Side-chain recognition between a nanobody and flagellar protein FlbD

The target, bacterial flagellar protein FlbD: MVILKRINGKEFVLNSDLIEFIEATPDTIVTLTNGKKIVVKETVEEVIDKVINYKREIYKSLLNIGNEV

The starting binder, a nanobody of 122 residues: QVQLVESGGGSVQPGGSLRLSCVVSGYISGVLEVGWFRQVPGKGLEWVSGILWSDGAPYYADSVKGRFTISQDNAKNTVYLQMNSLKPEDTAMYYCAAFDYDEPRRTLRRYWGKGTQVTVSS

Structure prediction before any mutation:
């Protein structure tokens, strides 16, 4: 799950597993696996960074059980 | 540009195990993540598991956590899904999928394999 912003600045939560395609034209357009398109304020690279950081946080949570590192 | 070939599907009894393989080939320098989705007839795609390509960090859907293990072999460009304690509700077509970032075009795209069938029945 990642928090993104619509063009009007309103935040929303997106399940990143539903992302099929992201392109810049010059706005960032996220196309979902069901064909729905969402225009977001973030750049393509910013969306990628948010998705990767979220997935790394899931992994850290899996490792953090009984481990203080 | 990215090609994915799954294998390892089949029929097993409840409580059984299967290991799926996904060979990743083509121009893979932009691949960020490889993972597995599944689809039961009459239902939508369900995300199962993924692994970050660069550091091998795995993550799982709650429905498979503790039963499935995703891993990678970088020398073979292969991702594995070890599925243990299989249940009838795990019956589905399993698809390997990869996220690839084409930096010159500034485009992120998910590529799909053709799928491999897993059937769990008593």
């Amino acid at each position: 799950m990642v928090i993104l912003k619509r063009i009007n600045g309103k935040e929303f939560v997106l399940n990143s597993d539903l992302i099929e395609f992201i392109e810049a034209t010059p706005d960032t357009i996220v196309t979902l696996t069901n064909g729905k398109k969402i225009v977001v304020k973030e750049t393509v690279e910013e969306v990628i960074d948010k998705v990767i950081n979220y997935k790394r946080e899931i992994y850290k949570s899996l490792l953090n059980i009984g481990n203080e590192v | 540009q990215v090609q994915l070939v799954e294998s390892g599907g089949g029929s097993v009894q409840p409580g059984g195990s299967l290991r799926l393989s996904c060979v990743v080939s083509g121009y893979i320098s932009g691949v960020l993540e490889v993972g597995w989705f599944r689809q039961v007839p009459g239902k939508g795609l369900e995300w199962v598991s993924g692994i970050l390509w660069s550091d091998g960090a795995p993550y799982y859907a709650d429905s498979v956590k503790g039963r499935f293990t995703i891993s990678q072999d970088n020398a073979k460009n292969t991702v594995y899904l070890q599925m243990n304690s299989l249940k009838p509700e795990d019956t589905a077509m399993y698809y390997c999928a990869a996220f690839d970032y084409d930096e010159p075009r500034r485009t992120l795209r998910r590529y799909w394999g053709k799928g491999t069938q897993v059937t769990v029945s008593s």

The site on FlbD combines a strand, Glu20 to Ala24, with a helical face where Ile48 and Ile52 lie between acidic Glu45 and basic Lys55 and Arg56. The binder's CDR3 loop follows the strand and reaches Glu45, while CDR2 covers the basic end. Numbering is sequential along each chain and follows no antibody scheme.

All structures and outcomes here are computed, not measured, and real binding may differ. Each step mutates the template, meaning the best binder so far, which changes only when a variant improves on it.

1. Tyr101Phe and Arg106Trp alter two partners of target Glu45: the tyrosine hydrogen-bonds to it and also touches Ile48, while the arginine forms a salt bridge. The pair is predicted to render the binder far less potent at binding. No reliable pose emerges, plausibly because neither replacement preserves the original bond to the carboxylate.

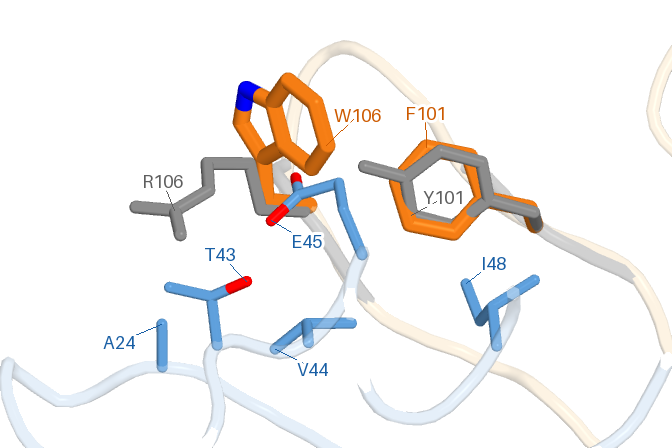
Tyr101Phe and Arg106Trp are overlaid on the template's pose near target Glu45 and Ile48, with old side chains gray, new ones orange and target residues blue. The close-ups each come from a single predicted structure, whose polar contacts are dashed; the text counts only contacts that most of the models share.

2. Leu52Asn, Tyr59Lys and Thr107Ser replace a leucine lying against target Ile52, Lys55 and Arg56, a tyrosine hydrogen-bonded to Lys55, and a threonine touching Phe21. Once they are made, the binder is expected to grip far more loosely than the template. Its placement becomes uncertain; lost nonpolar surface and a positive charge near Lys55 may both contribute.

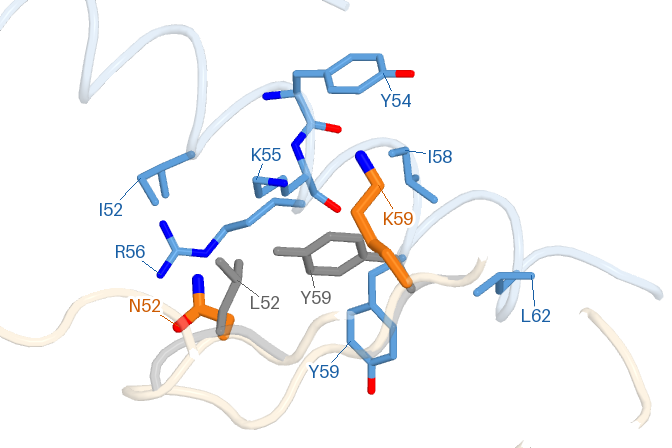
Leu52Asn and Tyr59Lys are overlaid on the template's pose near target Ile52, Lys55 and Arg56.

3. Pro58Leu changes a contact with target Tyr59, and Arg106Met changes the salt-bridge partner of target Glu45. Here the mutations sharply lower predicted binding. With no dependable complex to inspect, the missing charge and an altered CDR2 shape are both possible causes.

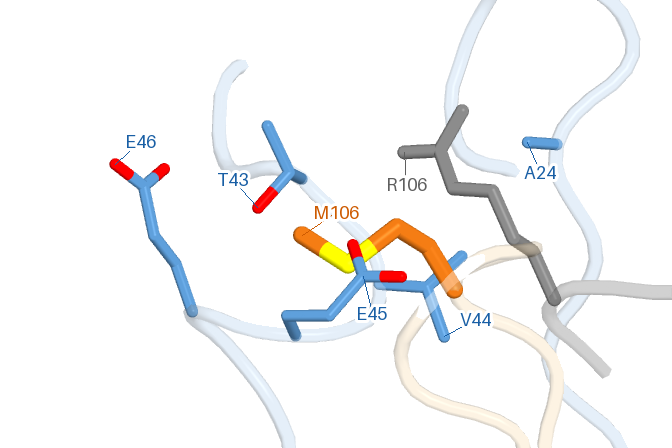
Arg106Met is overlaid on the template's pose near target Val44 and Glu45.

4. Tyr101Lys alone replaces the ring that rests on target Glu45 and Ile48. Carrying it, the binder is predicted to be much weaker than the template. No convincing pose is found, suggesting that a complementary charge cannot substitute for tyrosine's packing and hydrogen bond.

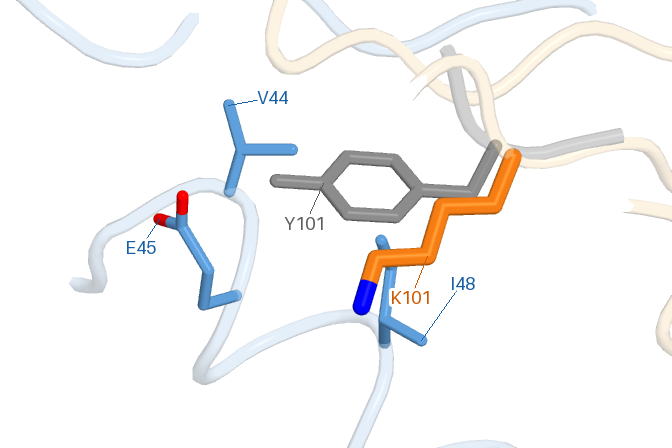
Tyr101Lys is shown with target Val44, Glu45 and Ile48.

5. Ala57Lys, Arg109His and Arg110Tyr change residues touching target Tyr59, Phe21 and Glu20, respectively; binder Arg110 also hydrogen-bonds to the target backbone at Ser16, Asp17, Ile19 and Glu20. In this variant, the modelled hold is far weaker. The pose is unresolved, perhaps partly because tyrosine cannot reproduce arginine's spread of hydrogen-bond donors.

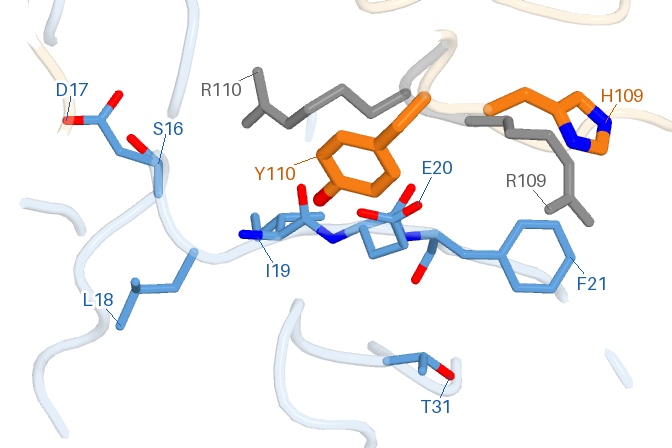
Arg109His and Arg110Tyr are overlaid on the template's pose near target Ser16 to Phe21.

6. Leu32Pro changes a residue grazing target Ile48 and Ile52, while Tyr101Gln and Arg110Phe change partners of target Glu45 and the backbone around Ile19. The binder bearing them is expected to stick far worse than the template. It has no reliable placement, and lost hydrogen bonds or a proline-distorted CDR1 could be responsible.

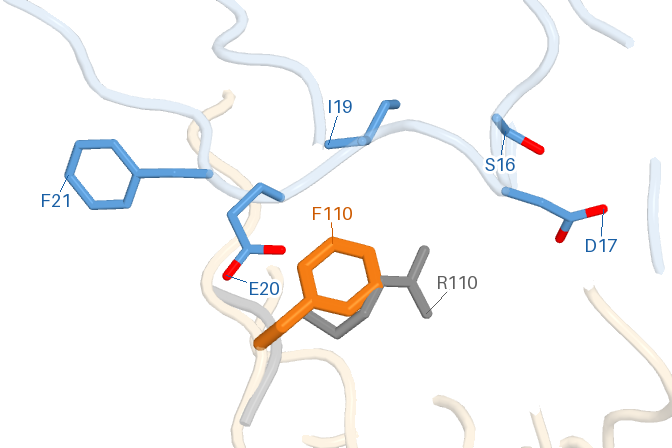
Arg110Phe is overlaid on the template's pose near target Ser16, Asp17, Ile19 and Glu20.

7. Ala57Phe and Arg109Thr alter contacts with target Tyr59 and Phe21, while Leu108Lys replaces a residue nestled against target Ile22 and Ile48. Together they render the binder far less potent in predicted binding. No trustworthy pose results. Burying a charge between isoleucines is probably costly, though that effect is not isolated.

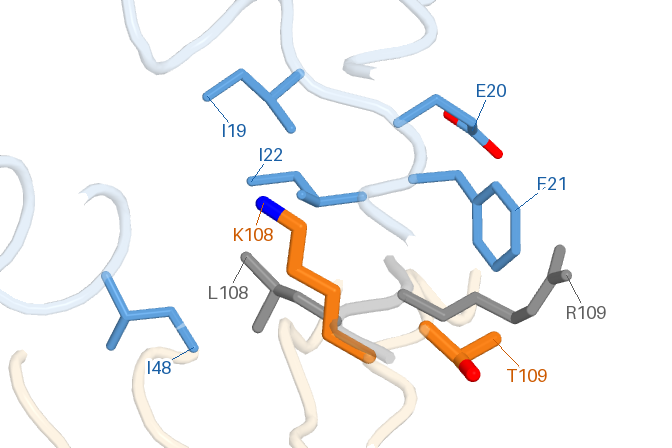
Leu108Lys and Arg109Thr are overlaid on the template's pose near target Phe21, Ile22 and Ile48.

8. Leu52Phe and Asp55Ile replace the leucine on the target helix and the aspartate paired with target Arg56. Once both are made, the computed grip is far looser than the template's. The geometry is uncertain, but crowding by the ring and loss of the salt bridge are reasonable suspects.

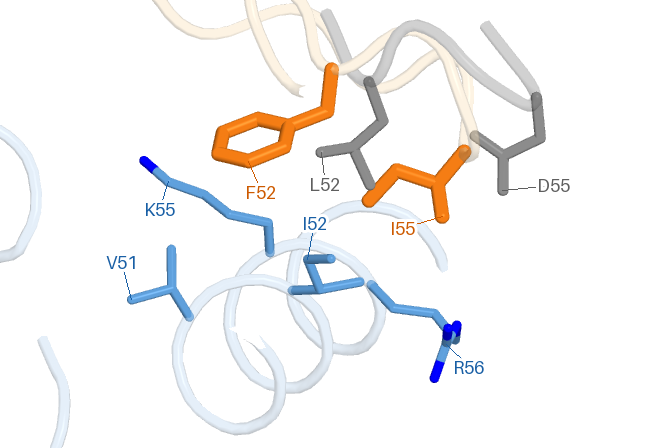
Leu52Phe and Asp55Ile are shown with target Ile52, Lys55 and Arg56.

9. Leu52Phe, Tyr101Gly and Leu108Ile change residues that together cover target Ile52, Ile48 and Ile22. Here the mutations greatly lower predicted binding. No clear pose remains. Removing the tyrosine ring may leave a gap, and either leucine replacement may fit poorly.

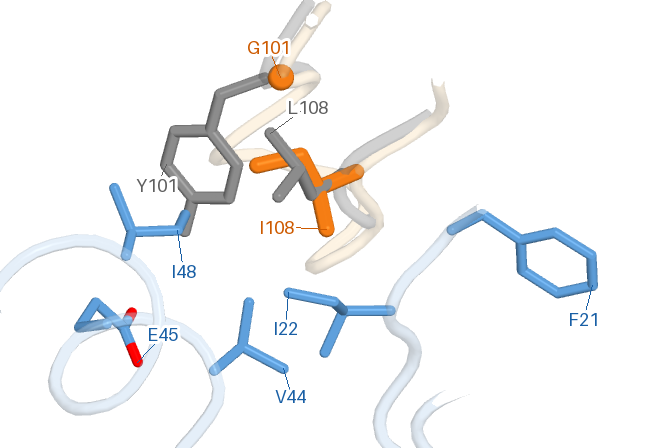
Tyr101Gly and Leu108Ile are shown with target Ile22, Glu45 and Ile48.

10. Thr107Gln, still made on the starting design, lengthens a side chain touching target Phe21. Carrying it, the binder is predicted to be stronger than the template. Glutamine keeps that contact and adds target Glu23, probably through its longer reach. The mutation is carried forward.

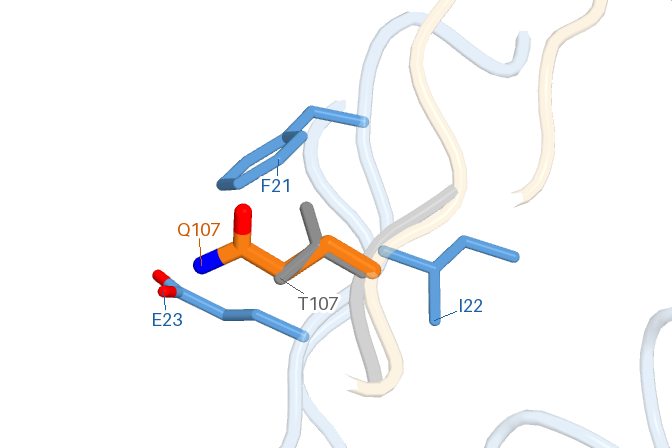
Thr107Gln is shown with target Phe21 and Glu23.

11. Gln107Trp replaces the glutamine now lying against target Phe21 and Glu23. In this variant, the predicted hold is weaker. Tryptophan touches the same residues, so the contacts alone do not explain the decline; a flexible amide may suit the acidic neighbor better. The template keeps glutamine.

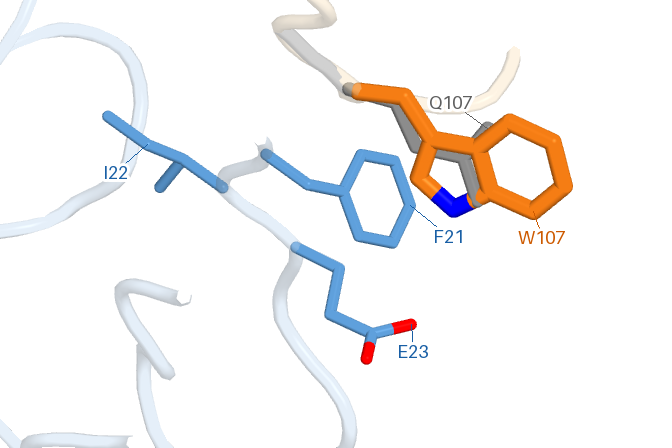
Gln107Trp is shown with target Phe21 and Glu23.

12. Pro58Thr and Tyr59Leu change residues resting on target Tyr59 and Lys55, respectively, and Glu103Arg changes one with no steady contact. The binder bearing them is expected to stick better than the template. Its Leu59 meets target Lys55 and Ile58, Thr58 only brushes the helix, Arg103 finds no steady partner, and Gln107 loses its packing against target Glu23. The added nonpolar contact may help, but credit cannot be assigned. All three mutations enter the template.

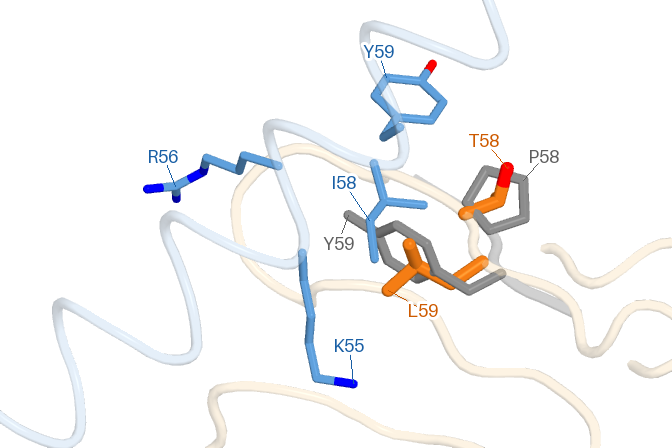
Pro58Thr and Tyr59Leu are shown with target Lys55, Ile58 and Tyr59.

13. Ala57Val, Leu59Gly and Arg106Lys alter the contact with target Tyr59, the packing against Lys55 and Ile58, and the bridge to Glu45. They are predicted to render the binder less potent at binding. Valine retains its contact, but glycine and lysine merely skim the target, and binder Phe37 loses contact with target Asp17. Reduced packing and the missing bridge may share the blame.

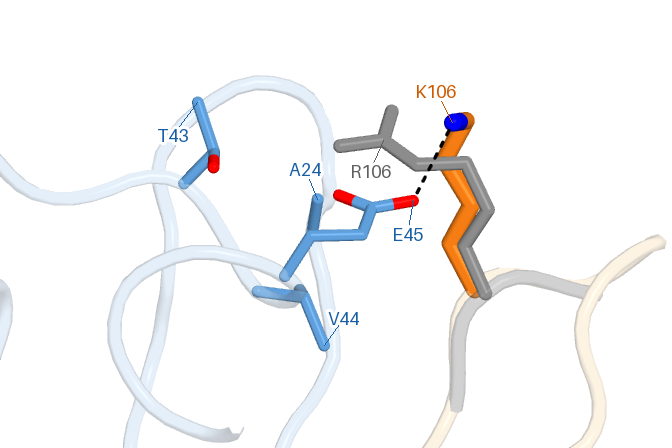
Arg106Lys is shown with target Ala24, Val44 and Glu45.

14. Arg106Lys alone changes the residue bridging to target Glu45. Once it is made, the binder is expected to grip about as tightly as the template. Lysine keeps the bridge, and binder Arg103 also pairs with Glu45. Either positive residue appears to serve, so this mutation alone does not explain the previous decline. The template retains arginine.

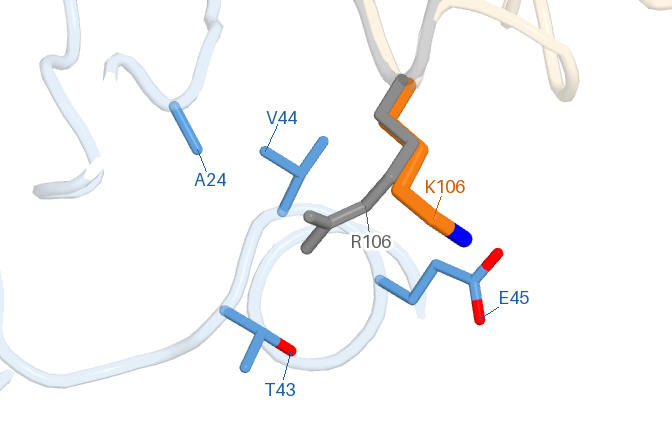
Arg106Lys is shown with target Thr43, Val44 and Glu45.

15. Asp55Glu and Ala57Met lengthen the residues that meet target Arg56 and Tyr59, respectively. Here the pair raises predicted binding. Glutamate preserves the salt bridge, and methionine lies against both Arg56 and Tyr59. Broader coverage of the helix is a likely reason, although neither mutation is tested alone. Both are carried forward.

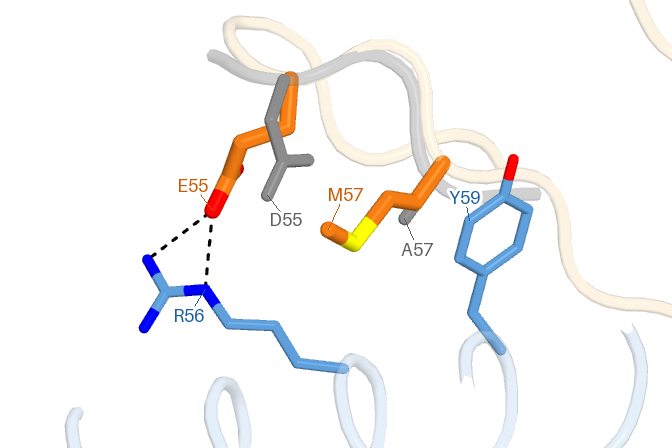
Asp55Glu and Ala57Met are shown with target Arg56 and Tyr59.

16. Met57Gly and Leu59Tyr replace the methionine on target Arg56 and Tyr59 and the leucine now touching target Lys55, Ile58 and Tyr59. Carrying them, the binder is predicted to be much weaker than the template. Glycine scarcely reaches the target, and tyrosine engages only Lys55, hydrogen-bonding to its backbone. Lost packing probably outweighs the contacts gained, and binder Glu33 also comes near the like charge of target Asp17.

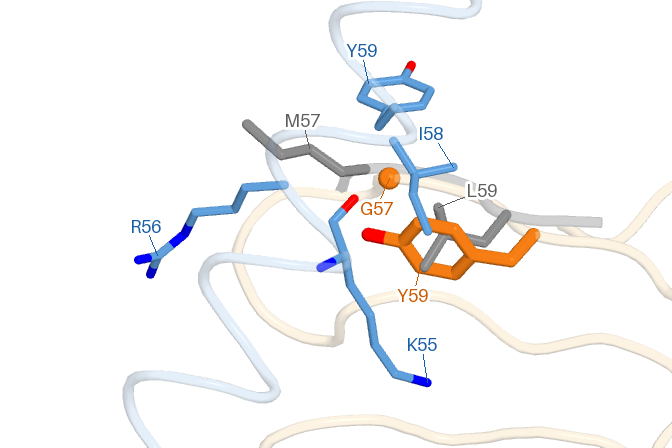
Met57Gly and Leu59Tyr are shown with target Lys55, Arg56, Ile58 and Tyr59.

17. Tyr101Arg replaces the tyrosine that hydrogen-bonds to target Glu45 and covers Ile48. In this variant, the computed hold is far weaker. As with lysine, no reliable pose appears, implying that this patch needs the ring and hydroxyl more than another positive charge.

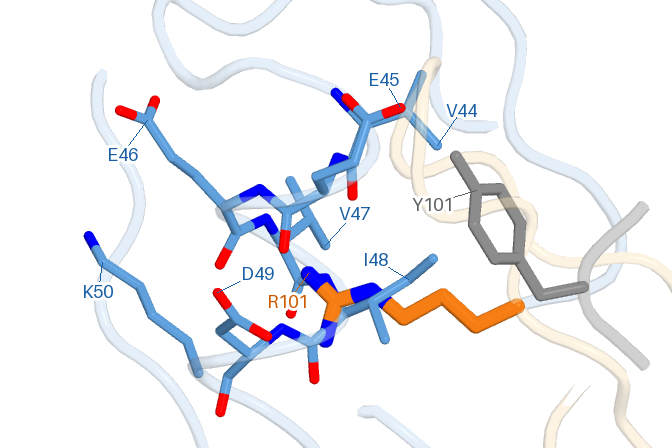
Tyr101Arg is overlaid on the template's pose near target Glu45 and Ile48.

18. Leu32Tyr enlarges the CDR1 residue that lightly brushes target Ile48 and Ile52. The binder bearing it is expected to stick far worse than the template. Yet tyrosine settles against both isoleucines, and binder Arg110 gains a hydrogen bond to the backbone of target Asp17. These contacts leave the loss unexplained.

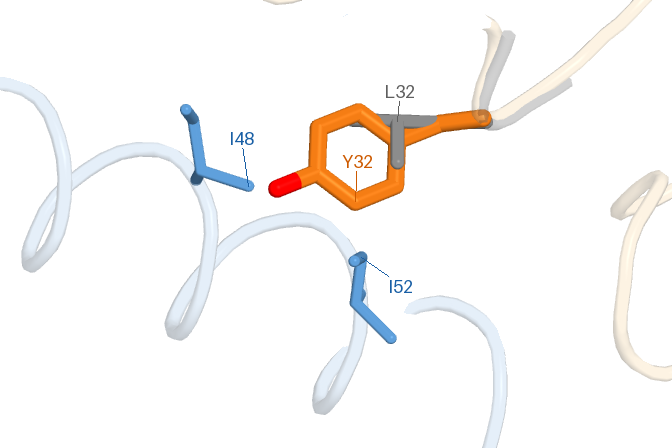
Leu32Tyr is shown with target Ile48 and Ile52.

19. Met57Ser and Leu59Tyr change the pair covering target Lys55, Arg56, Ile58 and Tyr59. They are predicted to render the binder less potent at binding. Serine touches target Tyr59 but not Arg56, while tyrosine meets Lys55 and Ile58 and hydrogen-bonds to the Lys55 backbone. More packing survives than in step 16, which may explain the milder decline.

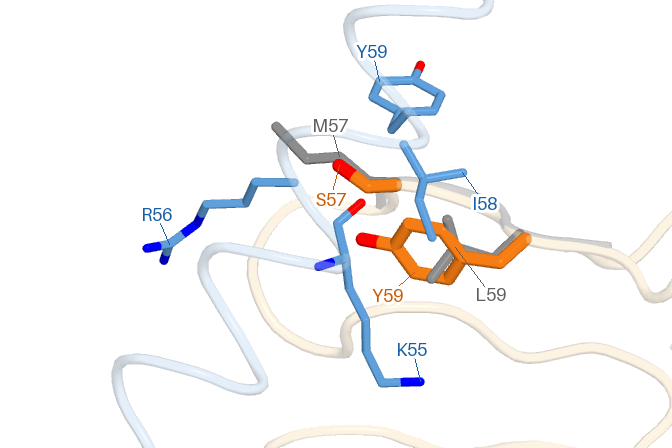
Met57Ser and Leu59Tyr are shown with target Lys55, Arg56, Ile58 and Tyr59.

The best design comes from step 15 and is predicted to bind far better than the starting nanobody. It carries Asp55Glu, Ala57Met, Pro58Thr, Tyr59Leu, Glu103Arg and Thr107Gln.

Its sequence: QVQLVESGGGSVQPGGSLRLSCVVSGYISGVLEVGWFRQVPGKGLEWVSGILWSEGMTLYADSVKGRFTISQDNAKNTVYLQMNSLKPEDTAMYYCAAFDYDRPRRQLRRYWGKGTQVTVSS

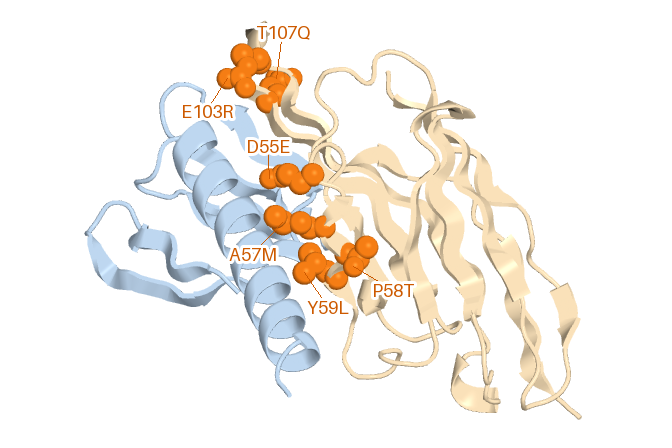
The final complex shows the target in pale blue and the binder in pale orange, with mutated side chains as orange spheres.

Along the target's strand, the predictions favor a binder whose Leu108 and Arg110 pair backbone to backbone with target Ile22 and Glu20. The leucine also covers target Ile22 and Ile48, and the arginine donates hydrogen bonds to the backbone of target Ser16 and Ile19. Binder position 107 prefers glutamine, which in the final model rests on target Phe21 and hydrogen-bonds to Glu23. Target Glu45 is best met by tyrosine at binder position 101 and arginine or lysine at 106.

At the basic end of the helix, the predictions favor acidic binder residues, Glu33 and Glu55, opposite target Lys55 and Arg56, with nonpolar packing from binder Leu52, Met57 and Leu59. They most clearly disfavor a positive residue at binder position 101, tyrosine at 32 and tryptophan at 107. Combined mutations also caution against shrinking Met57, removing the Leu59 side chain, placing a charge at 108 or exchanging Arg110 for an aromatic residue.